Designing a minibinder against a tail assembly chaperone

This site on a tail assembly chaperone mixes oily side chains, including several aromatic rings, with glutamates and aspartates. A binder has to cover the nonpolar surface closely without stranding those charges away from water or a partner. All structures and binding outcomes described here were computed, not measured.

The target sequence: MIEKTIAVSGKPVKFRSSAAIPRLYRAKFGRDIFKDLAKLEKSYQGKKDEDGGFPIEDLEIFENVAYIMALHADSTVPSSIEEWLDGFEMFSIYQVLPEILALWGENIKTEVTPKKGKREANEK

The starting binder, a 65-residue miniprotein: SRKKRWKKLAKKLKSISKKSMKKAKKMSKKYAEKFKKNGGGDPETAKIFALFFAYAALIAMVINQ

Modelled complex:
Amino acid sequence: MIEKTIAVSGKPVKFRSSAAIPRLYRAKFGRDIFKDLAKLEKSYQGKKDEDGGFPIEDLEIFENVAYIMALHADSTVPSSIEEWLDGFEMFSIYQVLPEILALWGENIKTEVTPKKGKREANEK
Amino acid sequence: SRKKRWKKLAKKLKSISKKSMKKAKKMSKKYAEKFKKNGGGDPETAKIFALFFAYAALIAMVINQ
Repeated sequence: MIEKTIAVSGKPVKFRSSAAIPRLYRAKFGRDIFKDLAKLEKSYQGKKDEDGGFPIEDLEIFENVAYIMALHADSTVPSSIEEWLDGFEMFSIYQVLPEILALWGENIKTEVTPKKGKREANEK
Repeated sequence: SRKKRWKKLAKKLKSISKKSMKKAKKMSKKYAEKFKKNGGGDPETAKIFALFFAYAALIAMVINQ
């Protein structure tokens, strides 16, 4: 469980990452976070990278994840993601996305077991 | 309201150079390697997270230009 306060549009916003994110995402949106993330991979594999061919429908996942992390950290965050987003300048949440999502990456990092294949390699 | 923001952001993303997209693809490969080491060896999950983070970085770079 990792928390951090990040300035968004000059406002301090608390974000929290934990193993609960997938459950909270489903409770809030009725959707599976990993299936939504997999849509991003499908778009990438479809070679839709001509001249800025970033799929517009995939922007939703970035906003949804940021919102879930904010709601997880602070129960006073509005129950409407639209209301929450309307409190920021148009692109502000996107400017800090890497910082927000790094909290989730740090949570994954704590489960590291990098030396898996060493035993097999020593069986000569 | 969200769709209007998405359309404006997509316009900014279209105006970005092919160099930025190449950089994002490179970053995705690096993040996949990192997440594979950190995630305990589920390569499919590592790929998905790597793409997610790389695209977030691309979007942030575009907005900050």

At the start, the binder's third helix lay against nonpolar target residues such as Leu37, Phe54, Phe62 and Trp104. Its first helix covered the target's Leu59 and Phe91 and placed arginines beside Glu63 and Asp86. A script chose the changes, all in the binder, and each mutant was compared with the parent sequence, meaning the best design up to that point.

The mutant carrying K47H, I48M and I59W was predicted to diminish binding. In the parent sequence, Lys47 formed a salt bridge with the target's Glu41, Ile48 touched Leu37 and Ala38, and Ile59 sat among Phe54, Phe62 and Tyr94. Tryptophan may have been too bulky for that aromatic cluster, but the mutant could not be placed reliably on the target, leaving the cause open.

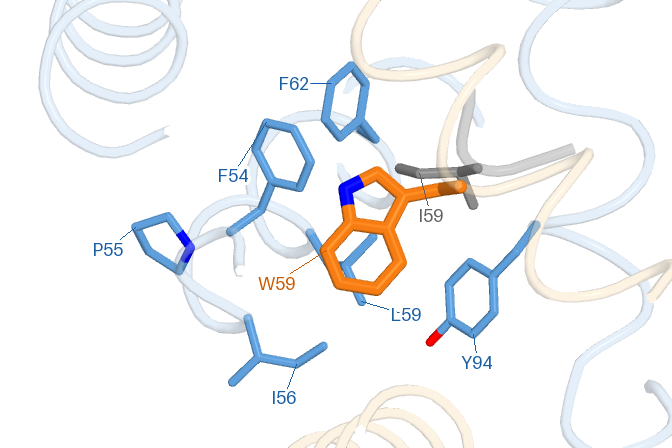
The I59W change near the target's Phe54, Phe62 and Tyr94, with the old side chain gray, the new one orange and target residues blue. Each close-up shows one of several predicted models, with close polar atoms joined by dashes; the description keeps to bonds found in a majority of the models.

With W6L, M21W and G39K, predicted binding was improved. Leu6 retained the tryptophan's packing against the target's Ile56, Leu59, Glu60 and Glu63, though not its hydrogen bond to Glu63. Trp21 reached the target's Lys47, Gly52 and Phe54, where methionine had made no lasting contact, and Lys39 lay against Ile108 and Val112, where glycine had only grazed Ile108. The added coverage plausibly helped, and all three changes were kept.

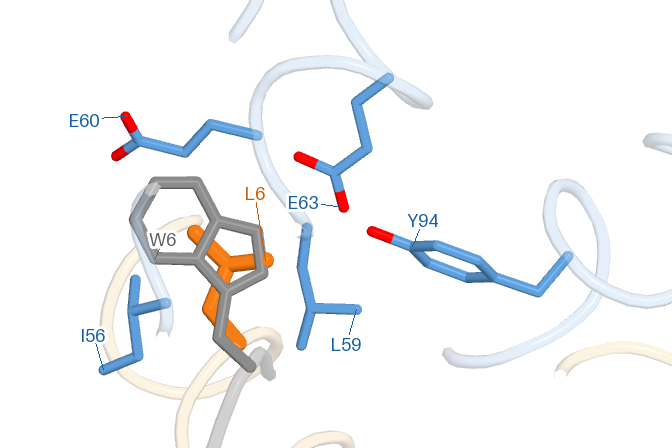
The W6L change beside the target's Ile56, Leu59, Glu60 and Glu63.

Combining R2L and I59Y was predicted to diminish binding sharply. The binder's Arg2 had made a salt bridge to the target's Glu63 and hydrogen bonds to Asn64 and the Glu60 backbone, none of which a leucine side chain can supply. Tyrosine also brought bulk and a hydroxyl to the snug position 59. No dependable complex emerged, and either change could have been responsible.

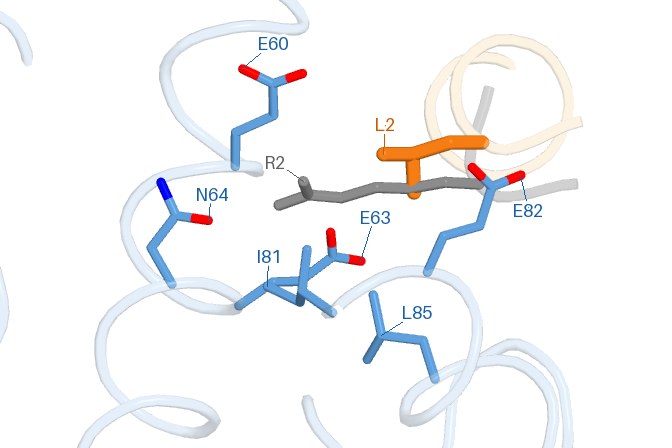
The R2L change near the target's Glu60, Glu63 and Asn64.

Predicted binding was greatly reduced by R5H, K12A and A60D, and the binder's placement was uncertain. Arg5 had paired with the target's Asp86, Lys12 had lain across Phe91, and Ala60 had touched Pro98. Shortening the two basic side chains probably sacrificed contact, while aspartate would have put a charge against a nonpolar ring.

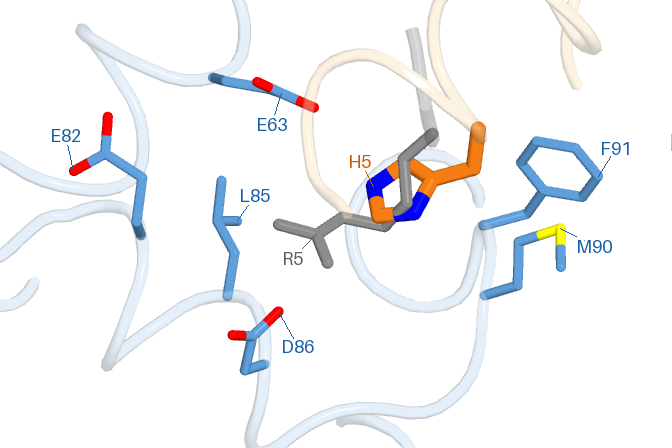
The R5H change near the target's Leu85, Asp86 and Met90.

For L6V, K39Q and L58N, predicted binding was reduced. The shorter Val6 no longer reached the target's Glu63, and Gln39 only brushed Ile108 and Lys109 instead of packing against Ile108 and Val112. Asn58 gave up leucine's contact with the target's Phe54. Each change thinned the packing, which may have outweighed a new hydrogen bond from the binder's Tyr55 to the target's Asp58.

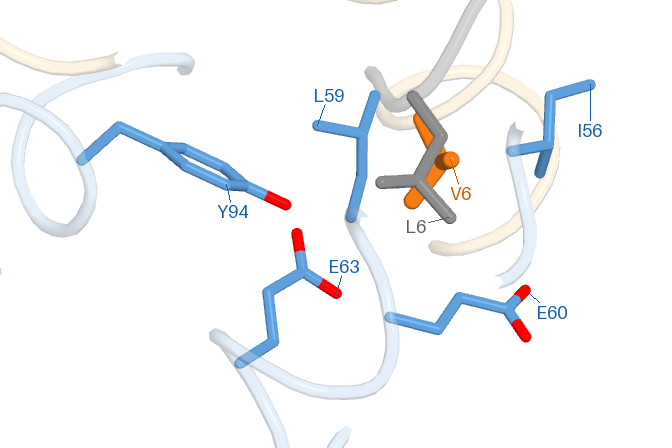
The L6V change beside the target's Ile56, Leu59, Glu60 and Glu63.

The pair L51T and F53L left predicted binding essentially unchanged. Thr51 stayed against the target's Glu41 and Tyr44 but lost Leu40, while Leu53 held Leu101 but lost Gly105. Both positions seemed to tolerate smaller residues, although a new hydrogen bond from the backbone of the binder's Ala24 to the target's Tyr44 may have compensated. The parent sequence was retained.

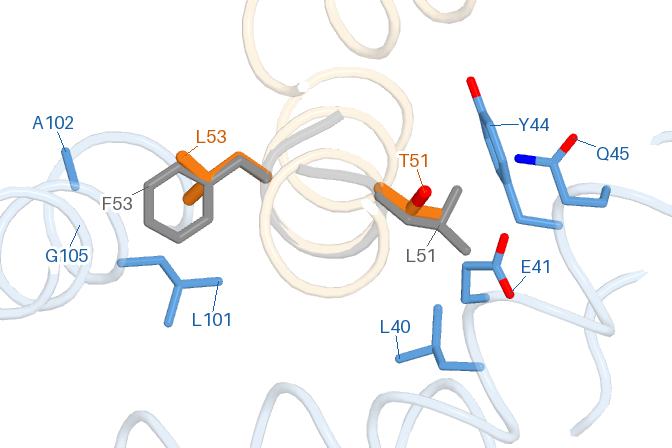
The L51T and F53L changes near the target's Glu41, Tyr44 and Leu101.

Together, R5H, A24I and T45E were predicted to diminish binding. His5 still touched the target's Met90 but lost arginine's packing on Leu85 and its salt bridge to Asp86. Position 24 had no persistent contact before or after, and Glu45 settled against the target's Phe34, which threonine had only skimmed. The losses at position 5 were the likeliest explanation, though a carboxylate also suits a phenyl ring poorly.

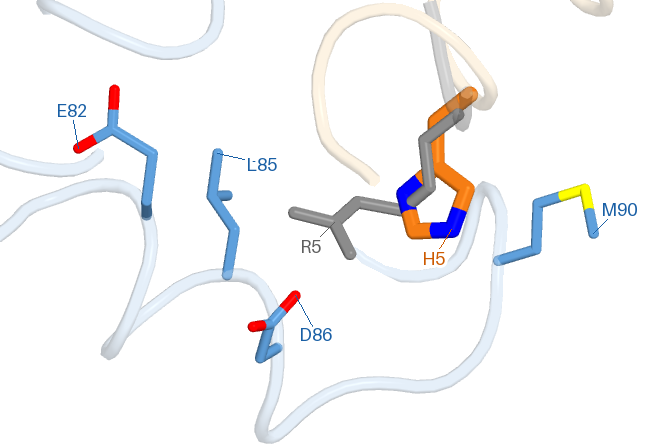
The R5H change beside the target's Leu85, Asp86 and Met90.

The changes K8D, I48F and A56D gave a large reduction in predicted binding, with no trustworthy model of the complex. Lys8 had rested on the target's Met90, Ile48 on Leu37, and Ala56 on Phe62 and Leu97. Burying aspartate at position 56 would strip water from a charge without offering a partner, making it a strong suspect. The charge reversal at 8 and the larger ring at 48 could also have contributed.

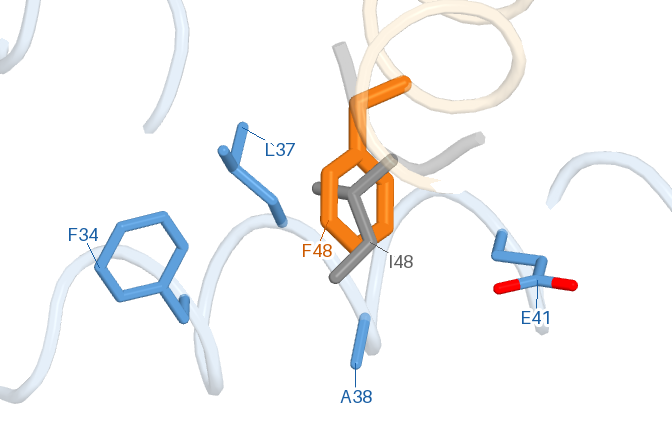
The I48F change near the target's Phe34, Leu37 and Ala38.

G41M with F49M was predicted to boost binding. Met41 reached from a binder loop to the target's Ile108, where glycine had offered no stable contact. Met49 preserved phenylalanine's contacts with Phe34, Trp104 and Ile108 but let go of Leu37. Two flexible, nonpolar side chains may have fitted around Ile108 better than a single rigid ring. Both entered the parent sequence.

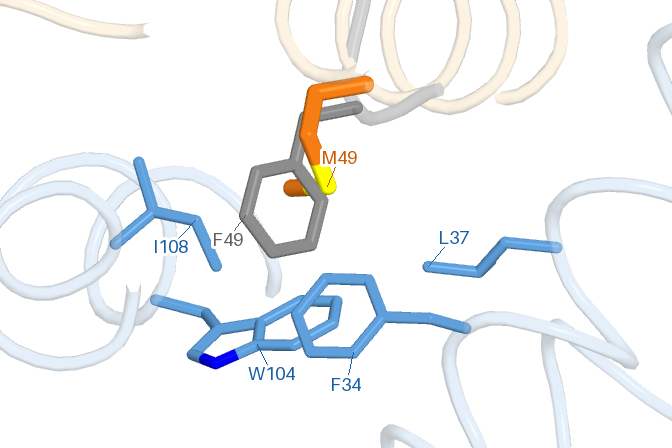
The F49M change among the target's Phe34, Leu37, Trp104 and Ile108.

When R5M was paired with E44R, predicted binding was reduced substantially. Arg44 turned a repulsion from the target's Glu41 into a salt bridge, which looked favorable in isolation. However, Met5 lost the target's Asp86 and Leu85, touching Met90 and Phe91 instead. The binder's Arg2 also lost its hydrogen bonds to Asn64 and the Glu60 backbone, suggesting that the start of the first helix had loosened.

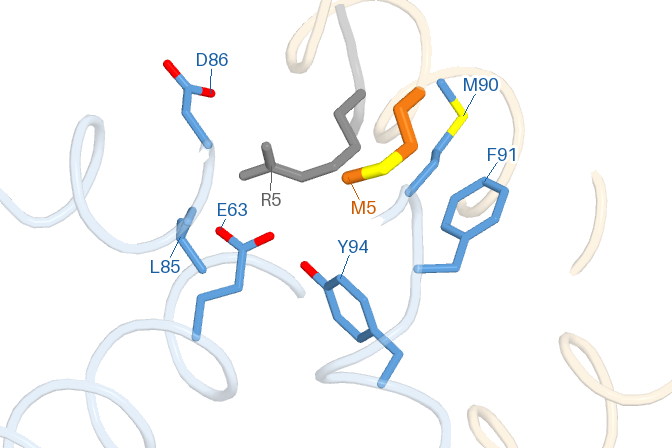
The R5M change near the target's Leu85, Asp86, Met90 and Phe91.

The E44S and I63Y mutant was predicted to diminish binding. Ser44 removed the like charge near the target's Glu41 but made no regular contact. Tyr63 packed on the target's Phe91 and Tyr94, with a backbone hydrogen bond to Gln95, where isoleucine had packed on Phe91 and Gln95. Meanwhile the binder's Lys8 lost Met90 and its Leu9 lost Phe91, so the larger ring may have disturbed neighboring packing.

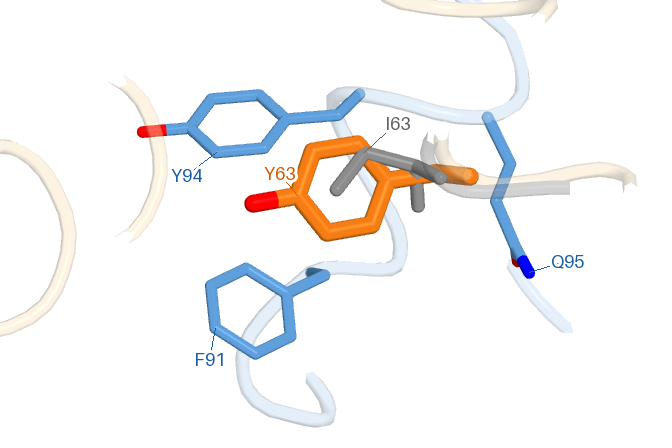
The I63Y change beside the target's Phe91, Tyr94 and Gln95.

Predicted binding was reduced with K8M, K18R and F52M. Met8 touched the target's Met90 just as lysine had, and Arg18 gained a salt bridge to Asp49. Met52 remained in the pocket formed by the target's Leu37, Leu40, Phe62, Leu101 and Trp104 but no longer reached Val65. Poorer filling of this pocket may have cost more than the salt bridge returned.

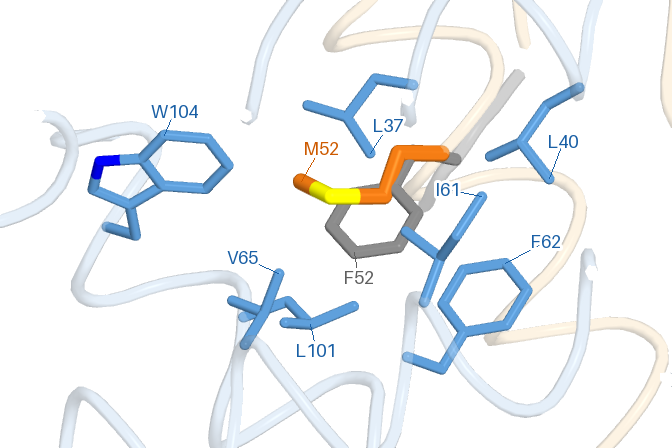
The F52M change among the target's Leu37, Leu40, Phe62, Val65, Leu101 and Trp104.

Introducing R2Q, K39I and G40E was predicted to diminish binding. Arginine's network with the target's Glu60, Glu63, Asn64, Ile81, Glu82 and Leu85 shrank to a hydrogen bond between Gln2 and Glu63, and the binder's Arg5 lost its salt bridge too. Ile39 gained the target's Ile108 as the binder's Met41 lost it, while position 40 stayed out of contact. Arginine's length and charge both appeared to matter at position 2.

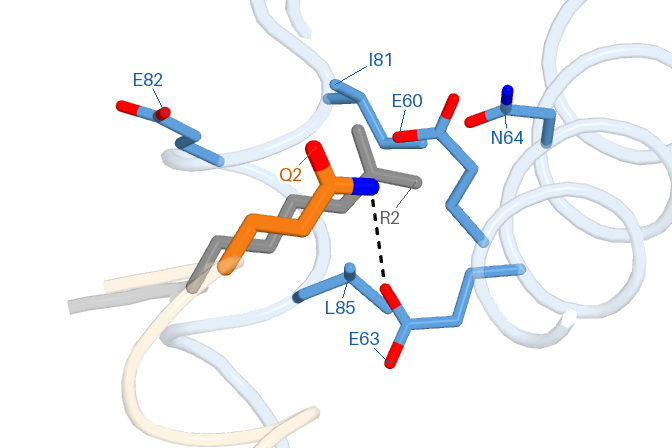
The R2Q change near the target's Glu60, Glu63, Asn64 and Glu82.

With L9Y and F52Y, predicted binding was about the same, and neither change was kept. Tyr9 exchanged the target's Leu59 for Met90 while holding Phe91 and Tyr94. Tyr52 lost most of phenylalanine's pocket contacts, touching only the target's Leu37 and Glu41, perhaps because its hydroxyl favored a more polar setting. The binder's Leu13 and Trp21 gained contacts, but the contacts alone did not explain why so large a loss was tolerated.

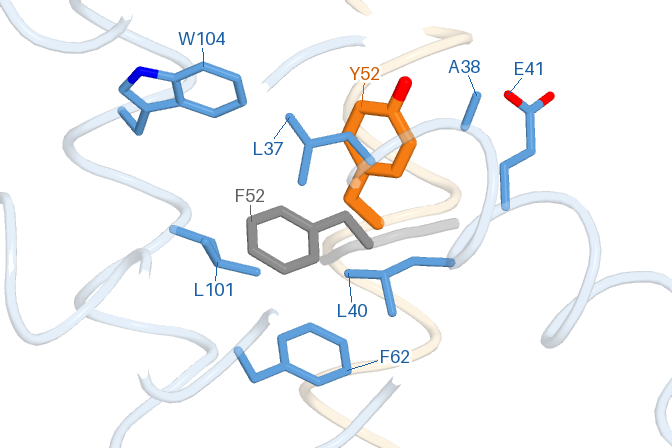
The F52Y change near the target's Leu37, Glu41, Phe62 and Trp104.

K3H, L9I and K29R were together predicted to boost binding. Ile9 kept leucine's contacts with the target's Leu59, Phe91 and Tyr94 and added Met90. His3 just grazed the target's Ile56, and position 29 remained away from the interface. A better fit from isoleucine's different branching was the simplest reading, though it was not tested alone. All three changes were carried forward.

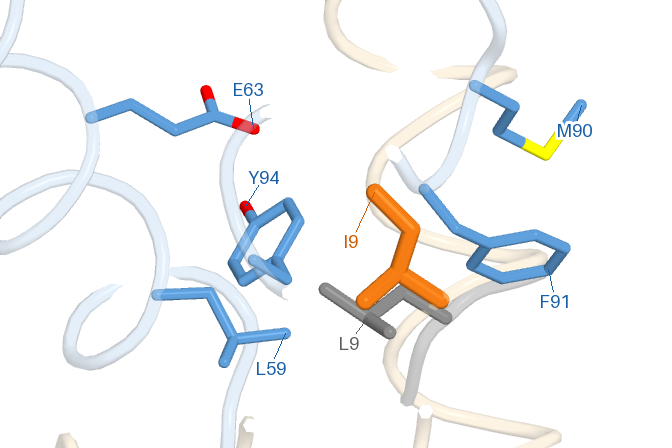
The L9I change among the target's Leu59, Met90, Phe91 and Tyr94.

For K7R, A32E and L51V, predicted binding was improved, and this mutant became the parent sequence. Arg7 packed against the target's Ile56, which lysine had scarcely reached, while position 32 stayed out of contact. Val51 kept the target's Glu41 and Tyr44 but released Leu40. Hydrogen bonds appeared from the backbones of the binder's Lys14 and Ala24 to the target's Gly53 and Tyr44, respectively, suggesting closer seating. Threonine at 51 had brought the same Tyr44 bond without a net gain, so that bond alone was unlikely to explain the result.

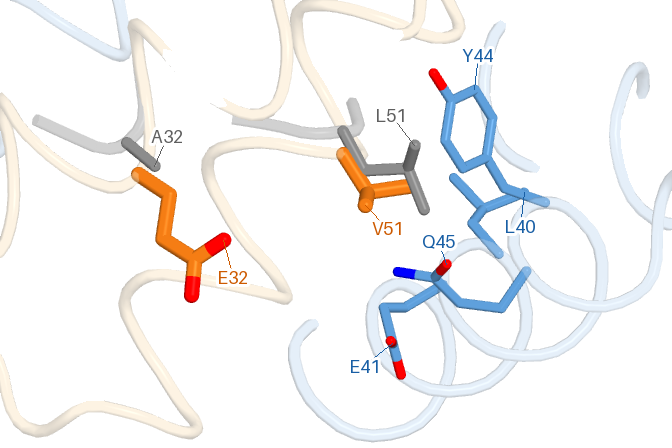
The L51V and A32E changes, shown with the target's Leu40, Glu41, Tyr44 and Gln45.

The combination of K47R and I63V was predicted to diminish binding. Arg47 formed a salt bridge with the target's Glu41, which lysine by then merely touched, and Val63 contacted Phe91, Tyr94 and Gln95 as isoleucine had. These local contacts did not account for the decline. Elsewhere some packing was gained, but the binder's Arg2 and Lys14 lost backbone hydrogen bonds, hinting at a small shift in seating.

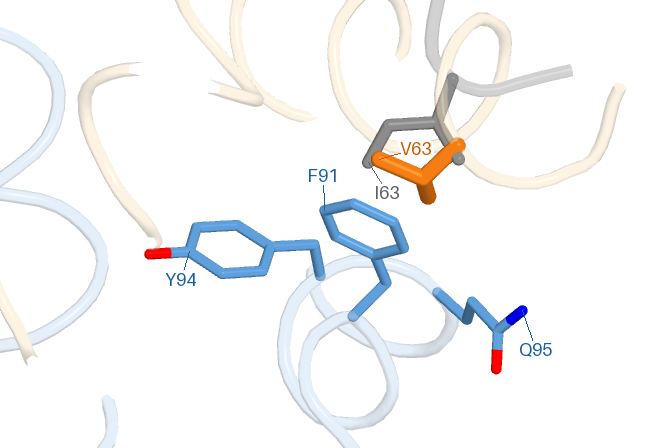
The I63V change beside the target's Phe91, Tyr94 and Gln95.

The best design overall carried K3H, W6L, K7R, L9I, M21W, K29R, A32E, G39K, G41M, F49M and L51V. Its interface was modelled with confidence, and its predicted binding was greatly improved over the start.

Its sequence: SRHKRLRKIAKKLKSISKKSWKKAKKMSRKYEEKFKKNKGMDPETAKIMAVFFAYAALIAMVINQ

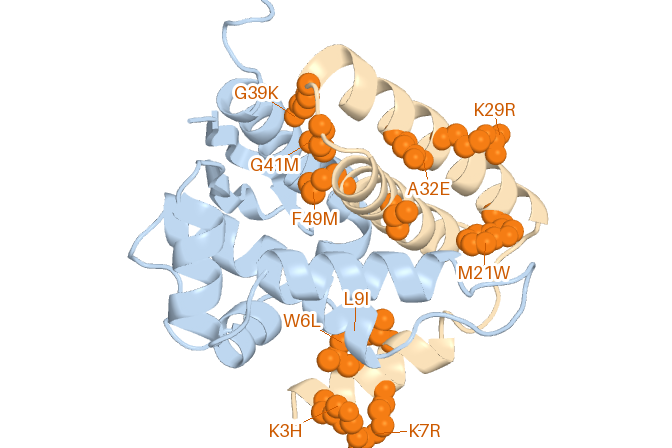
The final complex, with the target pale blue, the binder pale orange and side chains that differ from the start as orange spheres.

The predictions favored a nonpolar third helix on the binder: Phe52 in the pocket by the target's Phe62 and Trp104, small alanines at 56 and 60, and isoleucines at 48, 59 and 63. On the first helix, they favored Leu6 and Ile9 over the target's Leu59, Arg2 beside Glu63 and Asn64, and Arg5 against Leu85 and Met90, although its Asp86 salt bridge was absent from the final model. Around this core, the preferred designs placed the binder's Trp21 and Val51 by the target's Tyr44, and Met49 by Ile108.

The predictions argued against aspartate on the nonpolar face, bulky aromatics at 48, 59 or 63, and replacing either Arg2 or Arg5. Mutants with extra salt bridges to the target's Glu41 or Asp49 were not favored either. Because every mutant combined several changes, these preferences remain inferences, but they pointed toward closely fitted nonpolar packing with long arginines at the acidic edge.